Substitutions in a minibinder against ribosome maturation factor RimM

The target is bacterial ribosome maturation factor RimM: MASPTRVAIGEVVGAHGTRGELRVRWLGDGPENLLRVPRIAIGRAADDGEARWYEVTSAAPGRGREVRIELEGVETREAAAALAGLVLIADVANLEPLPPGEHYWYEWIGCTVLASDGRRLGTVQTLWDAGAHDVLVVEDENEPSRGPLLLPVAEALLREVDVAGRRIVIEVPEGLLDPVA

The starting minibinder is: SRIERIVDRLERRFRQLSEQFAGIRNEDIRDYAQILLEYVRSLLERLRNGEAGSGSSAEDAGRQNRGSSAEEQIEQARRLLEVLQEIYEKFKNQ

Predicted complex (target, then binder):
């Protein structure tokens, strides 16, 4: 399953001033992507096929968790205010590279998950944020009645993480996935 | 408060399961459960401290995130405890 090509990196909270500047709350761990990307789309979600693209003409840190952003074509308070509640969407090619061994959450979604014995466990549907670590929510589309598997993203259990190859191998104790007698 | 009462109940389940898994003979199952128990403990600590609604856990893990509300964190802890209970029932005699 292919990796997504777009990701939400911010949320419009309102207008700043009278000339169309946006107040944007950054998503993730910091404002860096919002401060650097040359173009963004604004829409209802990252997969919004009707999201409109804008060139970013200015980006600067705001107060707290906000960035102030100016977009070509959004030049009045009314136009900026109309965007409130929508998300800012980046092409993943424009995201800041991460250190080796680190991956964006979107890269995990859609990966096939295998047990170390080769058994297919399903596909990553999403992740849950559990503080210091995350939990993969894995569903086998061919066996939807099983319900999702909740697999910890723990170094001790991860045998292979190949997000480019759309594959994760995780150690699962013998018998864990067997049916209860 | 309502959240504190819910967290108190979930912490009691957490402590019970922690003790139960300490008695499991299957080391691989015990170790796996301990990892999940640590995730539950982390969620409950965040709920106790009022650390809800942060969208911030892992740009270094590479994510898009709107932040988990307290209600979402409660449900996640409950679901993990349910999974842990099922694992315990399956392996308690092994």
């Amino acid at each position: 399953m292919a990796s997504p090509t777009r990701v939400a990196i911010g949320e419009v909270v309102g207008a700043h001033g009278t000339r169309g500047e946006l107040r944007v709350r950054w998503l993730g761990d910091g404002p860096e992507n919002l401060l650097r990307v040359p173009r963004i789309a604004i829409g209802r979600a990252a997969d919004d096929g009707e999201a409109r693209w804008y060139e970013v003409t200015s980006a600067a840190p705001g107060r707290g968790r906000e960035v102030r952003i100016e977009l070509e074509g959004v030049e009045t308070r009314e136009a900026a205010a109309a965007l409130a509640g929508l998300v800012l969407i980046a092409d993943v090619a424009n995201l800041e590279p991460l250190p080796p061994g680190e991956h964006y959450w979107y890269e995990w979604i859609g990966c096939t998950v295998l047990a170390s014995d080769g058994r297919r466990l399903g596909t990553v549907q999403t992740l849950w944020d559990a503080g210091a670590h995350d939990v993969l929510v894995v569903e086998d589309e061919n066996e939807p009645s099983r319900g999702p598997l909740l697999l910890p993203v723990a170094e001790a259990l991860l045998r292979e993480v190949d997000v480019a190859g759309r594959r994760i191998v995780i150690e699962v104790p013998e018998g864990l996935l067997d049916p209860v007698a | 408060s309502r959240i504190e009462r819910i967290v108190d109940r979930l912490e009691r389940r957490f402590r019970q399961l922690s003790e139960q898994f300490a008695g499991i003979r299957n080391e691989d199952i015990r170790d796996y459960a301990q990892i999940l128990l640590e995730y539950v403990r982390s969620l409950l600590e965040r709920l106790r401290n009022g650390e809800a609604g942060s969208g911030s856990s892992a740009e270094d893990a590479g994510r898009q995130n709107r932040g988990s509300s307290a209600e979402e964190q409660i449900e996640q802890a409950r679901r993990l405890l349910e999974v842990l209970q099922e694992i315990y029932e399956k392996f308690k005699n092994q």

Every structure and binding effect described here is computed, and none has been measured.

1. The first mutant combines S42Q, A61M and I87K, and is predicted to bind worse than the starting design. In binder helix 2, Ser42 hydrogen-bonds to the backbone of target Ala130, whereas Gln42 only grazes it. In helix 3, Lys87 keeps the isoleucine's contact with target Leu176 and adds backbone hydrogen bonds, but puts a charge beside a hydrophobic side chain. Loop residue Met61 gains packing on target Val7, Ile9, Asn33 and Tyr104. The binder also shifts, so no single cause stands out. The starting sequence remains the working design.

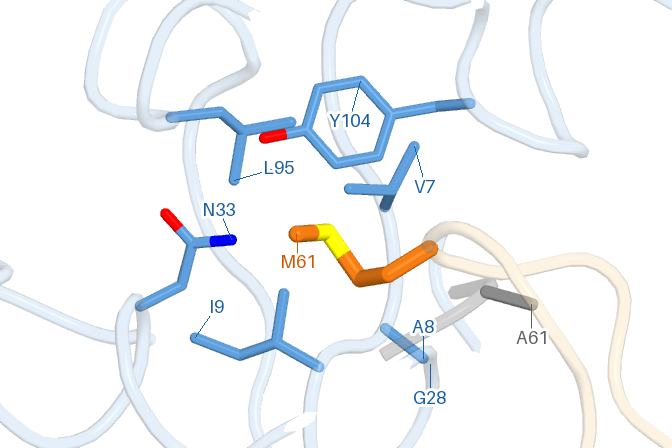
A61M near target Val7, Ile9, Asn33 and Tyr104, with the old side chain in gray, the new one in orange and target residues in blue. Here and below, any dashes link polar atoms that lie close in one sampled model; the text follows the consensus of the predictions, so the two can differ.

2. Together, R46M, Q64F and K90E are expected to reduce affinity, and are not kept. Met46 loses the arginine's salt bridge and backbone hydrogen bond to target Asp129. Lys90 donates hydrogen bonds to the target backbone at Gly175, Leu176 and Asp178, which a negatively charged glutamate cannot do, and Glu90 makes no lasting contact. These losses may outweigh the new packing of Phe64, in the binder's loop, against target Ile9, Leu27 and Tyr104.

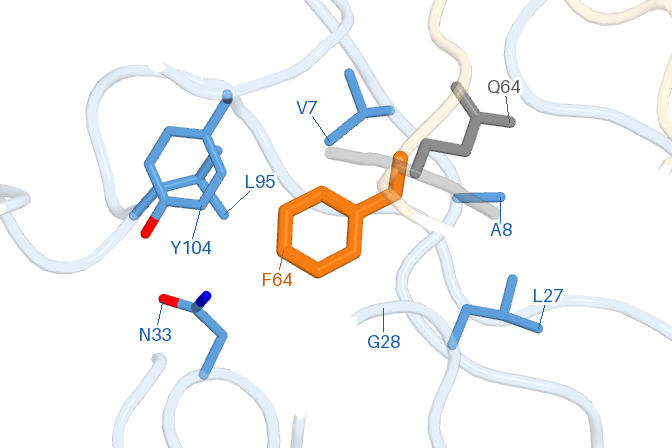
Q64F with target Val7, Leu27, Asn33 and Tyr104.

3. Q76F, in helix 3, is predicted to destabilize the complex. An aromatic ring might seem a natural partner for target Trp128, but the glutamine already packs there and Phe76 finds no new neighbor. Binder Tyr32 gains a hydrogen bond to the target backbone while binder Tyr39 loses one, so the contacts offer no clear explanation. Gln76 stays.

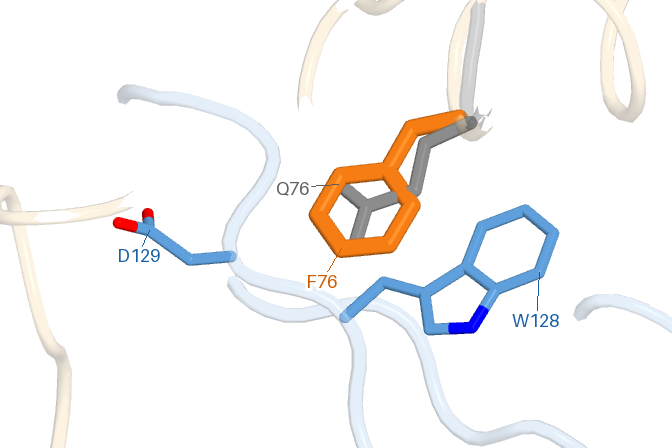
Q76F beside target Trp128 and Asp129.

4. With S42T, S56Y and L80N, the mutant is predicted to bind much worse and is dropped. It cannot be placed reliably on the target, so its contacts are unknown. In the working design, Ser42 bonds to the backbone of target Ala130, loop residue Ser56 has no regular partner, and Leu80 in helix 3 rests on target Leu150. Replacing that leucine with a polar asparagine is a plausible cause, though it is not tested alone.

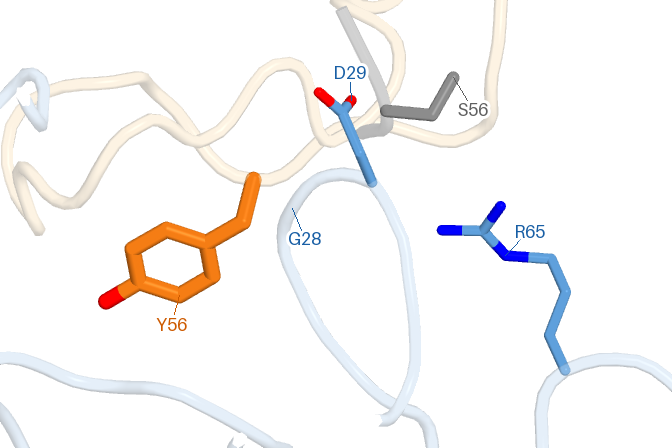
S56Y, overlaid on the earlier pose, near target Gly28, Asp29 and Arg65.

5. G55D leaves predicted affinity essentially unchanged. Neither glycine nor aspartate at this loop position engages the target consistently, so the new charge has nothing to pair with. Binder Asn65 loses its packing on target Trp105 at no apparent cost. The working design keeps Gly55.

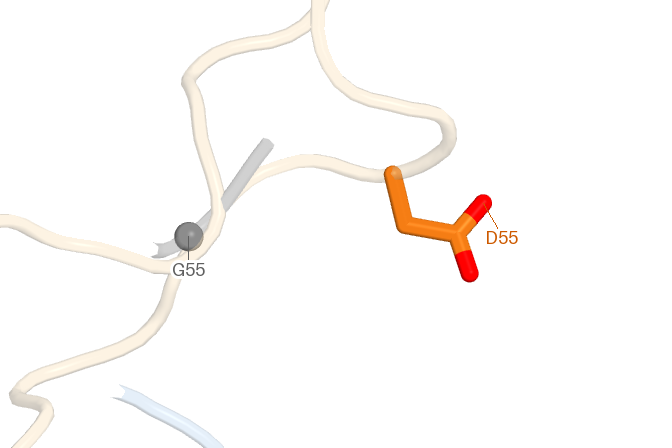
G55D, with no target residue close enough to draw.

6. Next is I87V, which is expected to reduce affinity. Valine still touches target Leu176, but is one carbon smaller and probably fills the space less well. In helix 2, binder Tyr32 and Ile35 also lose contact with target Pro173 and Leu157, respectively, although Tyr32 gains a hydrogen bond to the backbone of target Leu150. Taken with the lysine in mutant 1, this suggests that position 87 suits a full-sized hydrophobic residue, and Ile87 is retained.

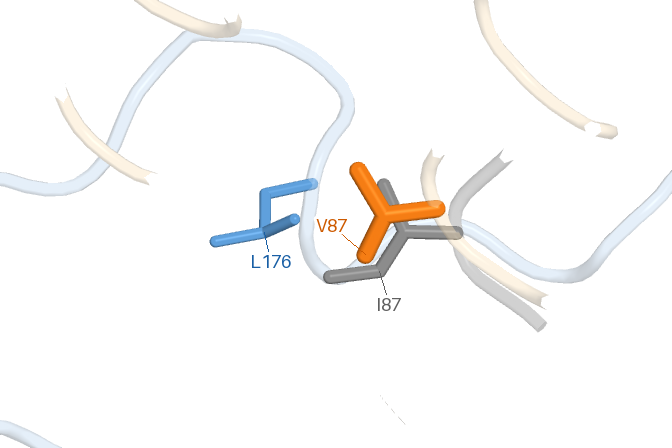
I87V next to target Leu176.

7. The combination of L43H, A61G and R79S is predicted to destabilize the complex and is set aside. His43 still packs on target Ala130 and Ser79 on target Trp128, but histidine is more polar than leucine, and serine offers far less surface than arginine. Gly61 gives up a marginal contact with target Tyr104. Binder Tyr32 also comes away from target Pro152 while bonding to the Leu150 backbone. Poorer hydrophobic packing is a reasonable guess, but the three effects cannot be separated.

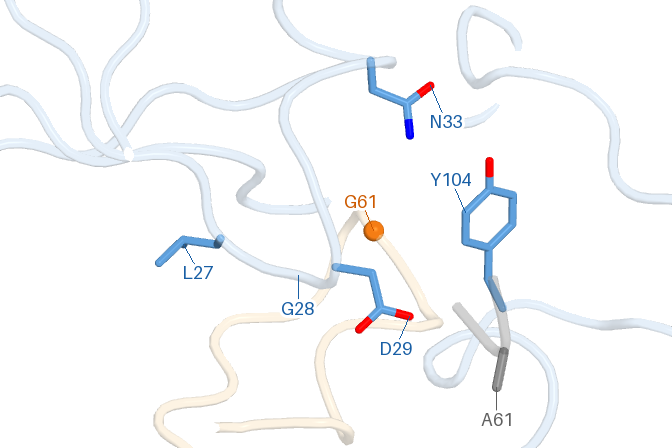
A61G near target Leu27, Gly28, Asp29, Asn33 and Tyr104.

8. Y32W, in helix 2, is expected to enhance affinity. The tyrosine lies on a hydrophobic patch formed by target Pro152, Leu157, Pro173 and Leu176. Tryptophan keeps all of these contacts and also reaches target Leu151 and Val172, so its larger ring probably buries the patch more completely. Binder Tyr39 rearranges too, leaving target Pro152 for Trp128 and moving its hydrogen bonds from the backbone of target Asp134 and Val153 to that of Trp128 and Asp129. This mutant becomes the working design.

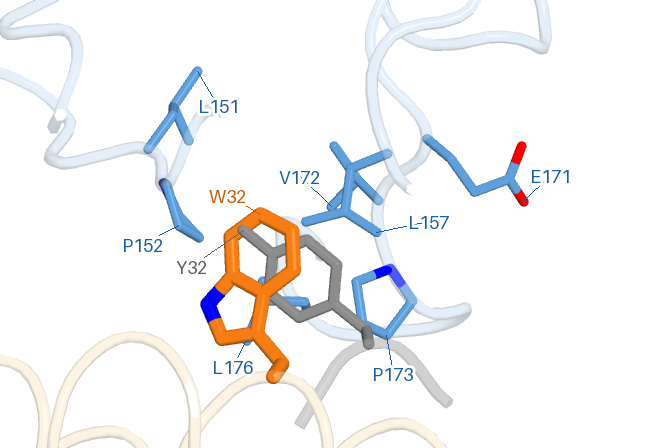
Y32W among target Leu151, Pro152, Leu157, Val172, Pro173 and Leu176.

9. Adding R63Y, Q64W and L80K is predicted to destabilize the complex severely, and none is kept. No dependable binding pose emerges, so only the old contacts can be read. Loop residue Arg63 forms salt bridges with target Asp29 and Glu102, which tyrosine cannot replace, and Gln64 bonds to the backbone of target Gly131. Leu80 packs on target Trp128 and Leu150, where lysine would bring a charge into a hydrophobic contact. Any of the three could contribute.

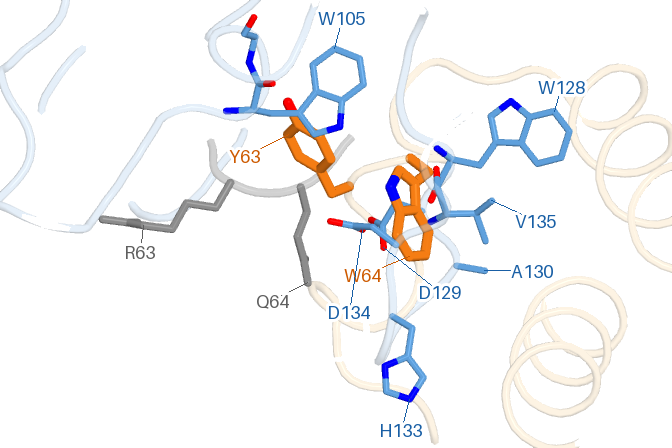
R63Y and Q64W, overlaid on the earlier pose, near target Trp105, Trp128, Asp129 and His133.

10. For G55F, the prediction is no appreciable change in binding. Unlike glycine, the phenylalanine reaches target Leu27. However, the binder shifts, its Asp60 approaches the like-charged target Asp129, and its Tyr39 returns to its earlier hydrogen-bond partners. These effects may cancel, or the loop contact may simply be worth little. The working design is unchanged.

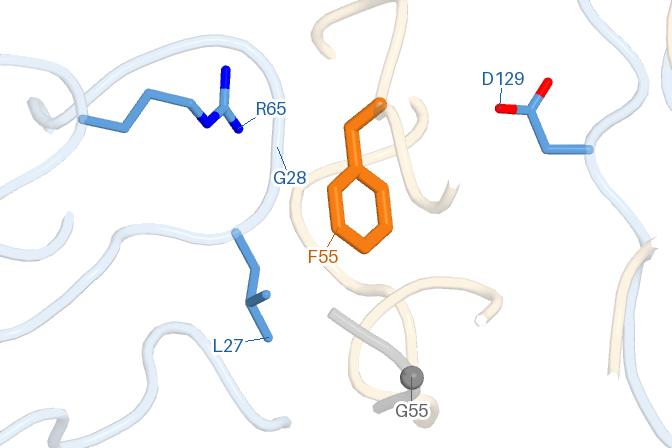
G55F with target Leu27, Gly28, Arg65 and Asp129.

11. A61V, L80W and K90R together are expected to reduce affinity sharply, so the working design stands. The modelled pose is too uncertain to give new contacts. Ala61 now sits against target Val7, Leu95 and Tyr104, where valine might crowd it, and arginine keeps the charge of Lys90 but changes its hydrogen-bond geometry. Tryptophan may be too bulky for Leu80's place against target Trp128 and Leu150. Polar, charged and bulky replacements of Leu80 have each accompanied a large predicted loss, which suggests a need for a medium-sized aliphatic residue, though other substitutions were always present.

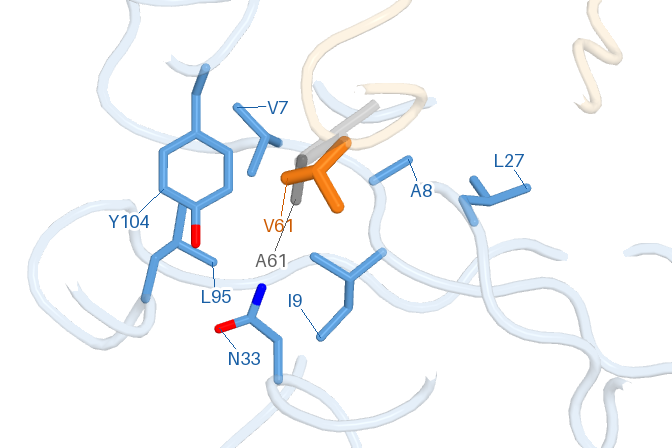
A61V near target Val7, Ala8, Leu95 and Tyr104.

12. A mutant carrying W32I, Y39R and E59F is predicted to bind far worse and is discarded. Ile32 no longer reaches target Leu151, Val172 or Leu176, consistent with this patch preferring a large ring. Arg39 keeps a hydrogen bond to the backbone of target Asp129, but loses the one to Trp128 and the tyrosine's packing on His133 and Val135. In the loop, Phe59 trades contacts with target Ala8 and Trp105 for packing on Val7, Ile9 and Tyr104. The binder shifts, and removing both aromatics from helix 2 is the likeliest cause of the loss.

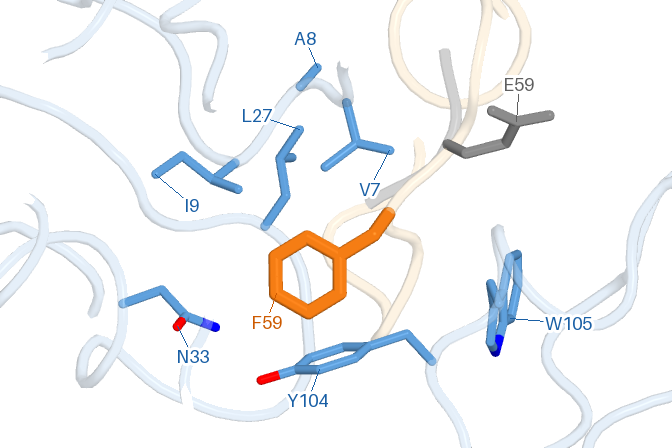
E59F with target Val7, Ala8, Ile9, Tyr104 and Trp105.

13. Y39W, E59F and K90N are predicted to destabilize the complex greatly, and are also left behind. Trp39 packs on target Ala130, His133, Val135 and Pro152, but makes none of the tyrosine's backbone hydrogen bonds. Asn90, shorter and uncharged, only brushes target Asp178 to Val180 and loses the lysine's hydrogen bonds. Phe59 again packs around target Ile9 and Tyr104, and the pose moves. Losing polar anchors on both helices could explain the result, although Phe59, shared with mutant 12, cannot be ruled out.

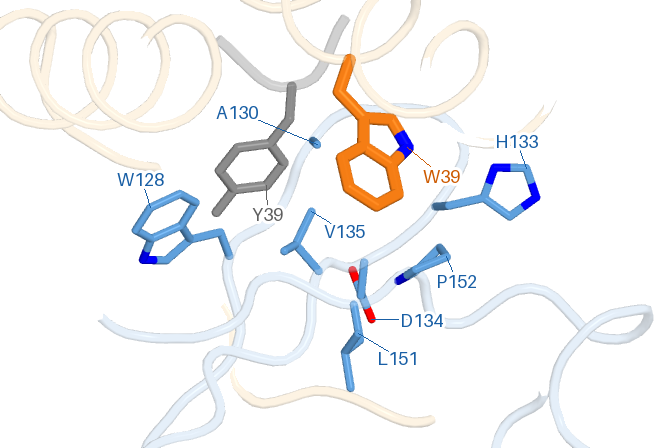
Y39W among target Trp128, Ala130, His133, Val135 and Pro152.

14. With I35Y, G53S and R66S, the mutant is predicted to bind better. Tyr35 in helix 2 keeps the isoleucine's contacts with target His133, Pro152 and Leu157 and extends to Ala154. Loop position 53 has no consistent contact before or after, and Ser66 sheds only fleeting ones, including one with the like-charged target Arg65. The binder resettles, with its Tyr39 gaining target Gly131, while its Tyr39 and Arg46 lose hydrogen bonds to the backbone of target Trp128 and Asp129, respectively. Broader packing by Tyr35 is a plausible explanation, but is not isolated. All three substitutions enter the working design.

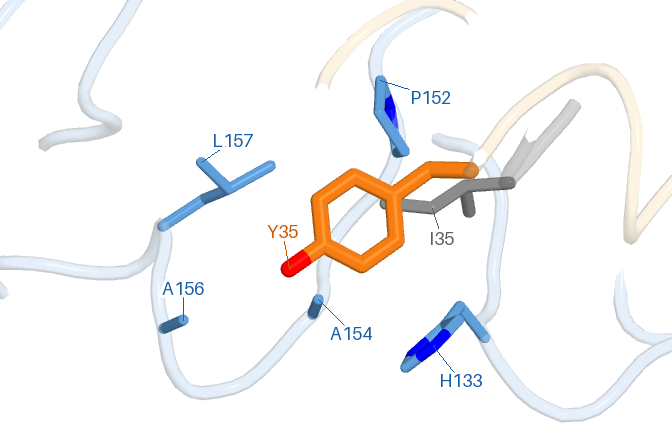
I35Y against target His133, Pro152, Ala154 and Leu157.

15. A52Y is expected to leave affinity about the same. The pose shifts, but neither alanine nor tyrosine at this loop position holds a contact with the target, so the added ring appears to contribute nothing. Ala52 stays.

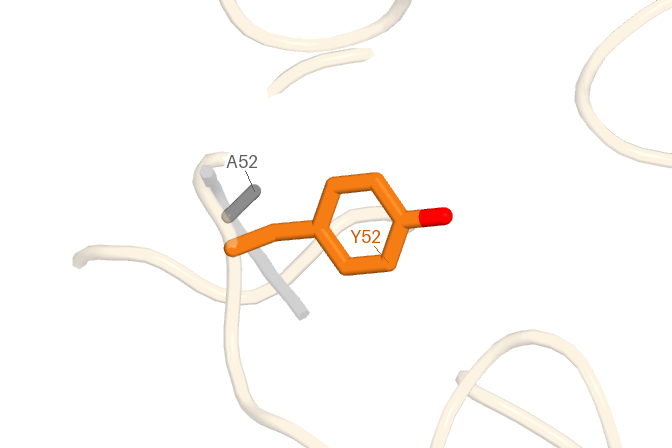
A52Y, with no target residue near enough to show.

The best design overall is mutant 14, which carries Y32W, I35Y, G53S and R66S. It has a confidently modelled interface and is predicted to bind far better than the start.

Its sequence is: SRIERIVDRLERRFRQLSEQFAGIRNEDIRDWAQYLLEYVRSLLERLRNGEASSGSSAEDAGRQNSGSSAEEQIEQARRLLEVLQEIYEKFKNQ

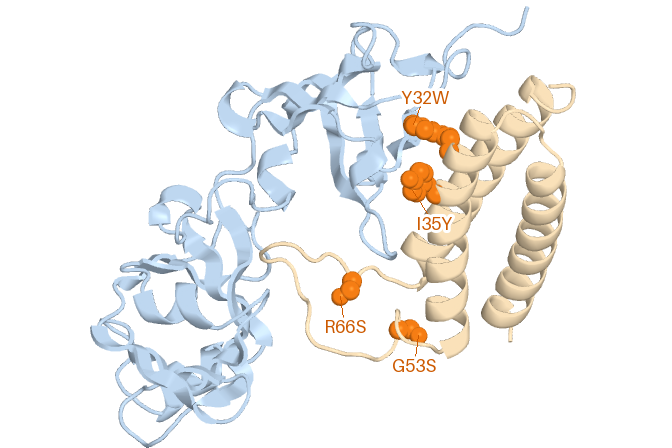
The final complex, with the target in pale blue, the binder in pale orange and side chains that differ from the start as orange spheres.

Against RimM, the predictions favor broad aromatic packing from binder helix 2. The clearest case is Trp32, covering the target patch of Leu151, Pro152, Leu157, Val172, Pro173 and Leu176. Tyr35 beside it seems to help, and Tyr39 both packs and hydrogen-bonds along the target's Trp128 to Gly131 segment. On helix 3, they favor Gln76 on target Trp128, aliphatic Leu80 on Trp128 and Leu150, Ile87 on Leu176, and Lys90 as a donor to the backbone of Gly175, Leu176 and Asp178. Binder Arg46, by target Ala130, and Arg63, paired with target Asp29 and Glu102, also look worth keeping.

The predictions argue against shrinking binder position 87 or putting phenylalanine at 76. They also disfavor shrinking position 32 or replacing Tyr39, Leu80 or Lys90, though that evidence comes from combined substitutions. Changes at loop positions 52 and 55 make little predicted difference, and adding large hydrophobic residues to the loop never accompanies a predicted gain, even when they reach the target.